# Fitting a nanobody to a DUF5329 surface

A surface that mixes charges with exposed aromatic rings poses a chemical problem: a binder must cover the greasy parts without leaving polar groups stripped of water and unpaired. The site here, on a DUF5329 domain-containing protein from Variovorax, is such a surface, and the binder is a nanobody. All structures and binding effects below, however believable, are computed rather than measured.

Target sequence: MASFRFLRAALLTLLLGASAVLAQATPSDAEDKLIDTLIQRVSKMSAMVFLRNGNEYNAADAAKHMQAKYDYFKKELATAEDFIERCASRSEMTGQAYKVKLNNGAVRDANEFLNSELRALRQQGKKSSG

Starting nanobody: QVQLQESGGGLVQAGGSLRLSCAASGNISLFELVGWYRQAPGKERELVASIFKDGSTNYADSVKGRFTISRDNAKNTVYLQMNSLKPEDTAVYYCAARFAVFGGRIRPGPNEYDYWGQGTQVTVSS

The predicted pose of the binder on its target:
Amino acid sequence: MASFRFLRAALLTLLLGASAVLAQATPSDAEDKLIDTLIQRVSKMSAMVFLRNGNEYNAADAAKHMQAKYDYFKKELATAEDFIERCASRSEMTGQAYKVKLNNGAVRDANEFLNSELRALRQQGKKSSG
Amino acid sequence: QVQLQESGGGLVQAGGSLRLSCAASGNISLFELVGWYRQAPGKERELVASIFKDGSTNYADSVKGRFTISRDNAKNTVYLQMNSLKPEDTAVYYCAARFAVFGGRIRPGPNEYDYWGQGTQVTVSS
């Protein structure tokens, strides 16, 4: 048994673990507002149905759930992209991707849909800034 | 990764008491609802007791007056104190949590929760 390799691996793990703990992030005010804007846009998408764990949710309930997950994980997030990935992409219980059903009956990943919305919002911010 | 870990189960004589604990790896005060469920062999999983973020509670009729749910936010733990245990209380007890509650529903279905614990066996001997 290679006890010297074991001690070296344990020391490296401790250093990396400490760095990971110190890498806490909280979104900037700008990113927080962008996340709030995304959640509000979802809440107003009254024609869309959100699919989670075999259940359908209206947009308002989906937005409420996304807000609650954001509140829980906020200290681990830096960007609106992080928010989409952590809070709006998959079920904690099953790991299955969230889906959205559009007006035309098309079903998409919520992750893809929300990233598309975020890209539009970031493009709008660039135009207004100049 | 958020995890719920139950403990405190075991074998106890009828009329006895147990206290179950559900420890969360994250901040348990941010869940809108934490509940205890139980499942006996061949039966559906049923709600035993639940506690809302605002501290209000709900109990199954079969356990009212005998069981008490409580929360200690400093310890990230929800408890189920079970007194005057009966053989029909024998089951696997599960802790479950959900981030949000919709439409004021007190008794959500199992797939509406965000996290489930692994369960702890409670056996009440006659």
């Amino acid at each position: 048994m290679a006890s010297f390799r074991f001690l070296r691996a344990a020391l490296l793990t401790l250093l990396l673990g400490a760095s990971a703990v110190l890498a806490q992030a909280t979104p900037s005010d700008a990113e927080d507002k962008l996340i709030d804007t995304l959640i509000q846009r979802v809440s107003k998408m009254s024609a869309m149905v959100f699919l989670r764990n075999g259940n359908e949710y209206n947009a308002a309930d989906a937005a409420k759930h996304m807000q609650a997950k954001y509140d829980y994980f906020k200290k681990e997030l830096a960007t609106a992209e992080d928010f989409i990935e952590r809070c709006a992409s998959r079920s904690e219980m099953t790991g299955q991707a969230y889906k959205v059903k559009l007006n035309n009956g098309a079903v998409r990943d919520a992750n893809e849909f929300l990233n598309s919305e975020l890209r539009a919002l970031r493009q709008q911010g660039k135009k207004s800034s100049g | 990764q958020v995890q719920l870990q139950e403990s405190g189960g075991g074998l106890v004589q009828a009329g006895g008491s147990l206290r179950l604990s559900c420890a969360a790896s994250g901040n348990i005060s941010l869940f809108e609802l934490v509940g205890w469920y139980r499942q006996a062999p061949g039966k559906e999983r049923e709600l035993v007791a639940s506690i809302f973020k605002d501290g209000s509670t709900n109990y199954a009729d079969s356990v009212k007056g005998r069981f008490t749910i409580s929360r200690d936010n400093a310890k990230n733990t929800v408890y189920l104190q079970m007194n005057s245990l009966k053989p029909e209380d024998t089951a696997v007890y599960y802790c479950a949590a959900r981030f949000a509650v919709f439409g004021g529903r007190i008794r959500p279905g199992p797939n509406e929760y965000d996290y489930w614990g692994q369960g702890t066996q409670v056996t009440v001997s006659s």

Numbering is sequential along each chain, with no antibody scheme. Residues belong to the nanobody unless marked as the target's.

At the start, V2, L30, F31 and F99 gather around target Y72, while A100 and F102 lie against target H65. Further along CDR3, N111, D114 and Y115 make polar contacts. Each step edits the reference, meaning the best design so far, and is compared with it.

## CDR3 and the target's helical face

What does P110L/D114E do to the starting design? The variant is far inferior by the score. In the reference, P110 grazes target M93, while D114 forms a salt bridge with target R52 and hydrogen bonds with target H65 and the M93 backbone. The variant cannot be placed reliably on the target, so neither edit can be singled out.

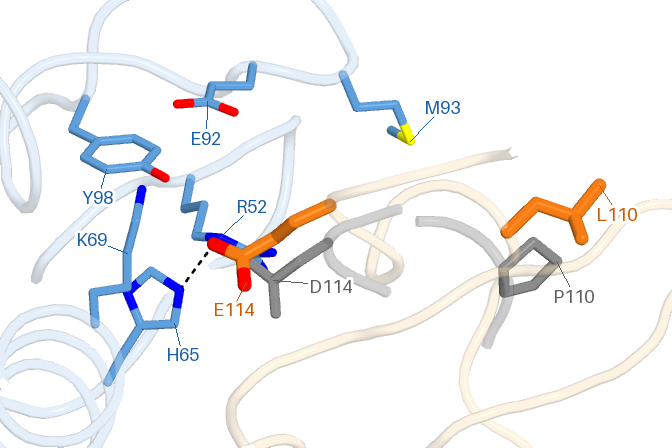
D114E and P110L near target R52, H65 and M93, with old side chains gray, new ones orange and target residues blue. These views use one predicted model apiece and draw its polar contacts as dashes; only those that persist from model to model count as bonds in the text.

How does L30Y/A100V/P110L fare? It is superior by the score and becomes the reference. Y30 rests on target D71 as well as Y72, V100 keeps alanine's contacts with target K64 and H65, and L110 still only brushes target M93. D114 now packs against target H65, although V2 leaves target Y72 and F73, and F99 leaves target F73. Larger side chains at 30 and 100 may fit the helix better, but their contributions cannot be separated.

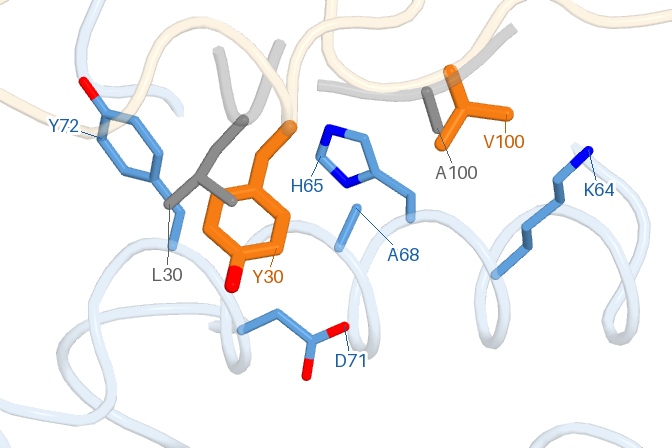
A100V and L30Y beside target K64, H65, D71 and Y72.

What follows from I106R/R107E? This pair is superior by the score and is carried forward. Neither position holds a lasting contact with the target before or after, and N111 loses a backbone hydrogen bond to target R52. The contacts do not explain the gain.

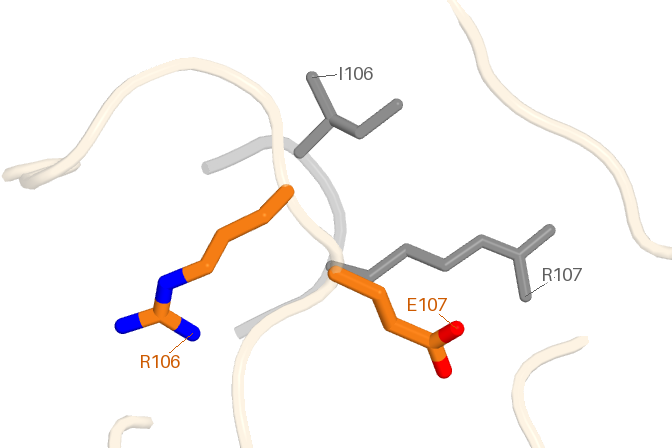
I106R and R107E, with no target residue near enough to draw.

## The aromatic patch and the asparagine pair

Where does Y30L/E32Q/N111G lead? The score rates it far inferior. L30 still touches target D71 and Y72, while Q32 gives up a faint contact with target K64. N111 hydrogen-bonds to target N55 and the N53 backbone, whereas G111 hardly reaches either. Losing these bonds plausibly contributes, though Y115 also loses its hydrogen bond to target E92.

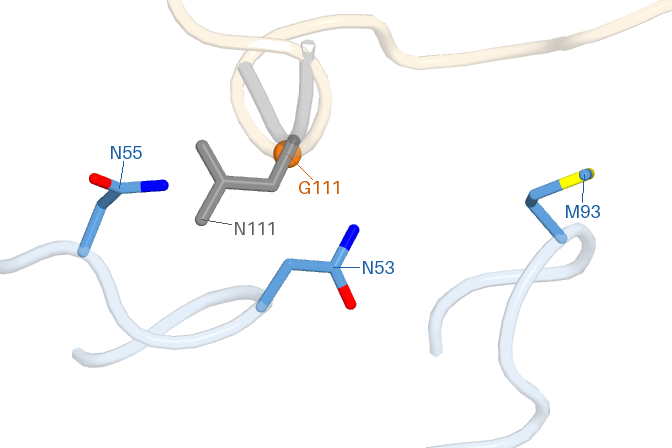
N111G beside target N53, N55 and M93.

What happens with F102S/Y115F? The result is superior by the score, and both edits join the reference. Without the hydroxyl, F115 cannot hydrogen-bond to target E92, but it now lies against target Y72 and F73 as well as E92. The small S102 keeps target D61 and releases target Y57. N111 gains a backbone hydrogen bond to target N55, and D114 loses its salt bridge. The new ring packing may outweigh the polar losses, since exposed polar bonds compete with water.

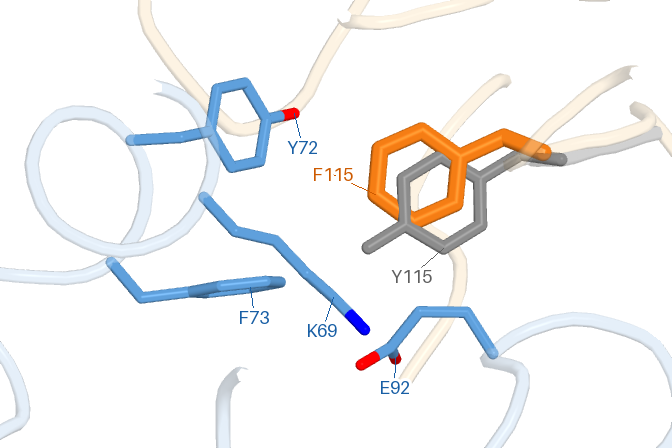
Y115F among target K69, Y72, F73 and E92.

How does Y30F/F99Y/S102T compare? It proves far inferior by the score. F30 stays on target D71 and Y72, Y99 on target H65, A68, K69 and Y72, and T102 on target D61. These unchanged partners leave the drop unexplained, although a hydroxyl at 99 could be costly to bury.

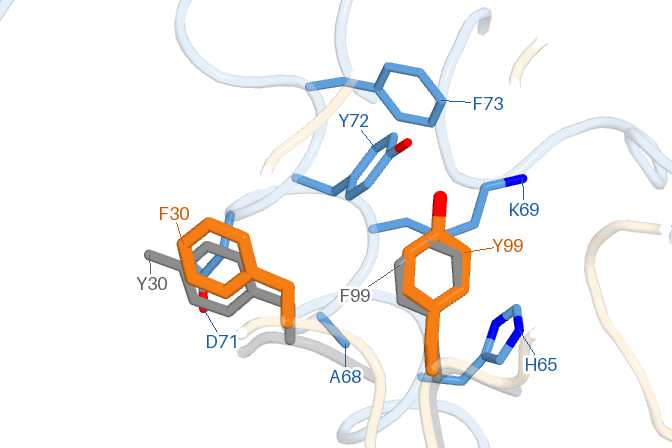
F99Y and Y30F along target H65, A68, K69, D71 and Y72.

What is the effect of S102F/N111G? By the score, it is inferior. F102 regains target Y57 and the D114 salt bridge returns, but V100 slips off target H65. G111 makes only a backbone hydrogen bond to target N53, with none to target N55. The restored contacts apparently do not make up for these losses.

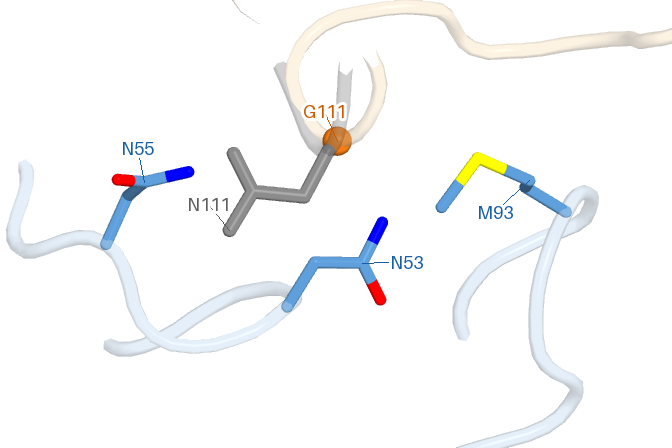
N111G next to target N53, N55 and M93.

## The rim and the surroundings of target H65

What comes of G26V/E112L? This variant is far inferior by the score. G26 hydrogen-bonds through its backbone to target Y72, and E112 skims target N55 and Y57. No dependable binding arrangement emerges after the edits. Glycine may permit a backbone shape that branched residues resist, though E112L could also be responsible.

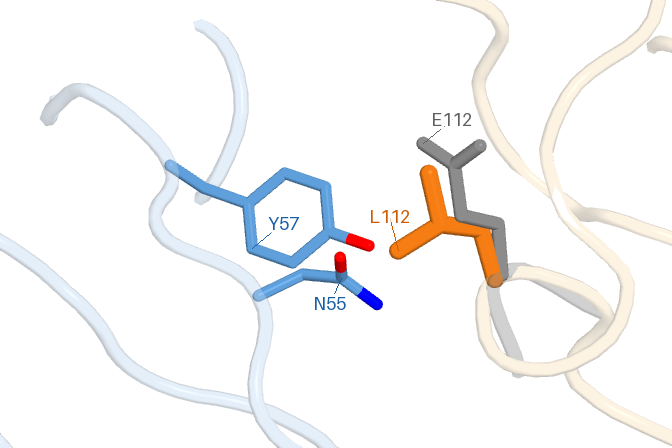
E112L near target N55 and Y57, with the variant laid onto the earlier design's pose.

How does the design respond to V100Q/N111T/D114W? It becomes far inferior by the score, and its placement is uncertain. The edits replace V100 on target K64 and H65, N111 at target N53 and N55, and D114 at target H65. Tryptophan may be too bulky for the aspartate's place, but there are no trustworthy new contacts to confirm this.

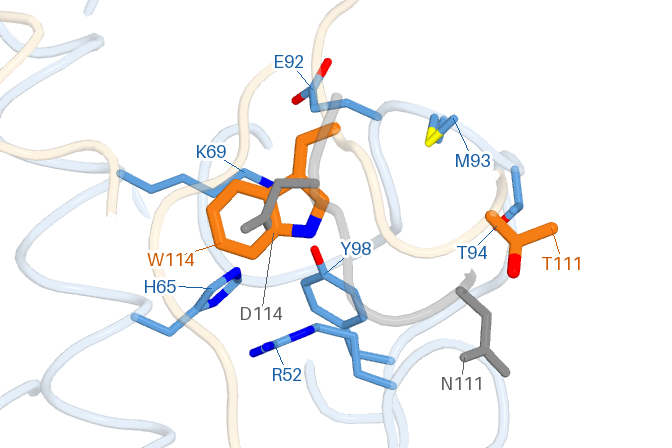
D114W and N111T with target R52, H65, K69, E92 and M93.

What does V100Y/L110M/F115N bring? It yields a design far inferior by the score. Y100 adds target D61 to valine's contacts, and M110 remains at the fringe of target M93. N115 keeps target E92 but loses target Y72 and F73, which suggests that the missing ring is part of the cost.

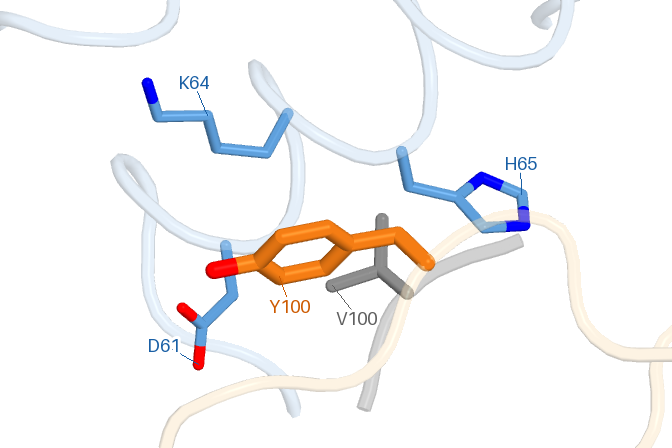
V100Y against target D61, K64 and H65.

## The CDR3 base and target E92

Where does R98G/F115Y stand? It is far inferior to the reference by the score. Y115 recovers the hydrogen bond to target E92 but leaves target Y72 and F73, and Q3 also parts from target F73. Neither R98 nor G98 steadily touches the target, so any effect there may come through loop shape. New contacts from S102 to target Y57 and D61 do not rescue the variant.

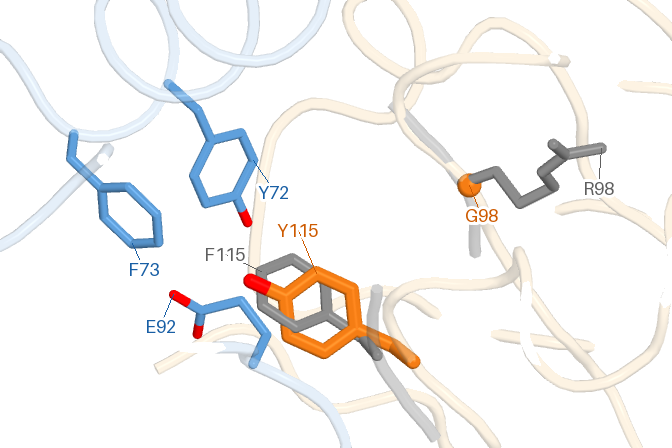
F115Y and R98G with target Y72, F73 and E92.

And what of N111T/F115G? The score finds it inferior. T111 preserves hydrogen bonding to target N55 but not to target N53. G115 has no lasting contact and Q3 leaves target F73, while Q1 and V2 form backbone hydrogen bonds to target E92. These new bonds seem an incomplete substitute for what is lost.

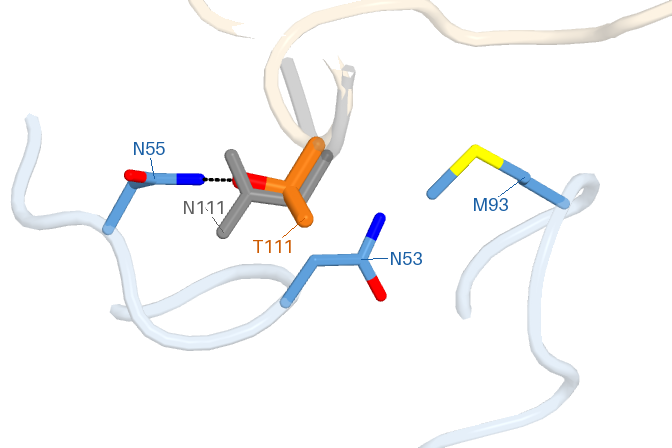
N111T beside target N53, N55 and M93.

## Charged residues along the helical face

How does Y30F/V100R turn out? By the score, it is far inferior. F30 retains target D71 and Y72, but R100 replaces valine's packing with a positive charge close to target K64. Repulsion is a likely contributor, and N111 also loses its backbone hydrogen bond to target N55.

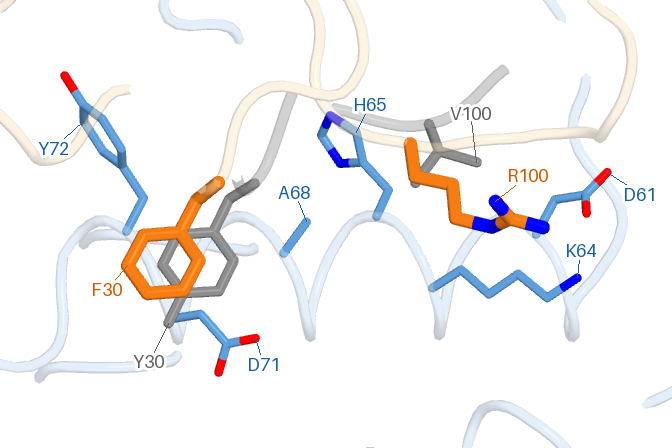
Y30F and V100R along target K64, H65, D71 and Y72.

What results from G26I/V100L/D114E? The combination is far inferior by the score. In the reference, G26 bonds to target Y72, while V100 and D114 both meet target H65. The variant has no reliable placement to compare with this. The same happens with G26V/E112L, which casts suspicion on replacing glycine without isolating it.

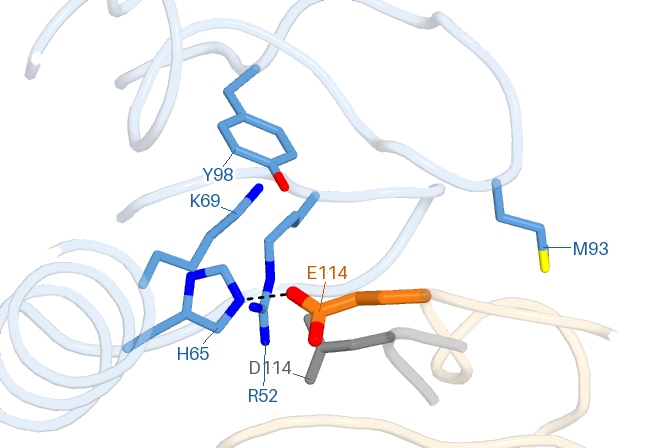
D114E among target R52, H65, K69 and M93.

How does Y30H/F99Y/V100D perform? It comes out far inferior by the score. H30 and Y99 keep their predecessors' partners. D100 stays on target H65 and forms a salt bridge with target R52, but no longer packs against target K64. The bridge may not repay the cost of partly burying a charge, though either ring edit could also matter.

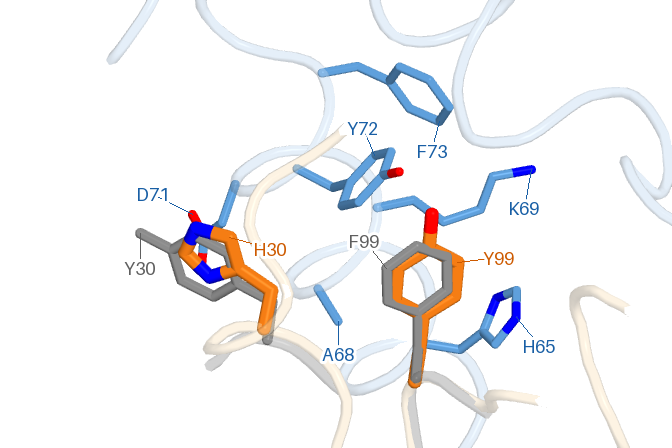
F99Y and Y30H near target H65, A68, K69, D71 and Y72.

What does S102Y/L110F/D114E change? The design is inferior by the score. Y102 lies on target Y57 and D61 and hydrogen-bonds to target R52 and the D61 backbone, while F110 only grazes target M93. The longer E114 keeps target H65 and adds a salt bridge to target K69, hydrogen bonds to target Y98 and M93, and packing on target E92. This richer network does not account for the decline.

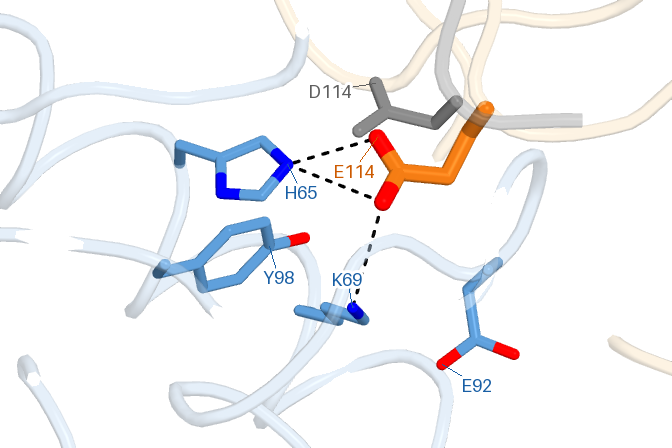
D114E among target H65, K69, E92 and Y98.

## The whole interface

The best design combines L30Y/A100V/P110L, I106R/R107E and F102S/Y115F. It is far superior to the start by the score, and its interface is predicted with confidence.

Final nanobody: QVQLQESGGGLVQAGGSLRLSCAASGNISYFELVGWYRQAPGKERELVASIFKDGSTNYADSVKGRFTISRDNAKNTVYLQMNSLKPEDTAVYYCAARFVVSGGRREPGLNEYDFWGQGTQVTVSS

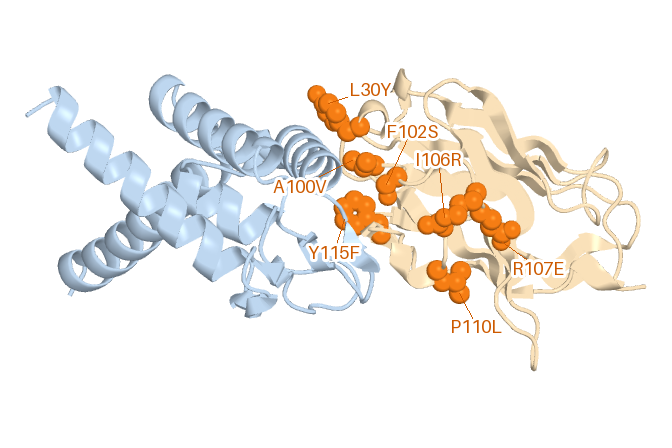
The final complex, with the target pale blue, the nanobody pale orange and side chains that differ from the start as orange spheres.

Every step changes several residues, so preferences at single positions are inferences. The predictions favor an aromatic cluster around target Y72, made of Y30, F31, F99 and F115, with F115 and Q3 also covering target F73 and W116 resting on target M93. On the helical face they favor a compact nonpolar valine at 100 and a small serine at 102. For hydrogen bonds, they favor asparagine at 111 facing target N53 and N55, aspartate at 114 facing target H65, and the backbone of glycine at 26.

The predictions disfavor designs with a charge or extra bulk at 100, a hydroxyl on the ring at 99, a branched residue at 26, glycine or threonine at 111, a longer side chain at 114, or no ring at 115. Overall, they favor keeping the target's aromatic patch covered and these polar anchors intact over simply adding more hydrogen bonds and salt bridges.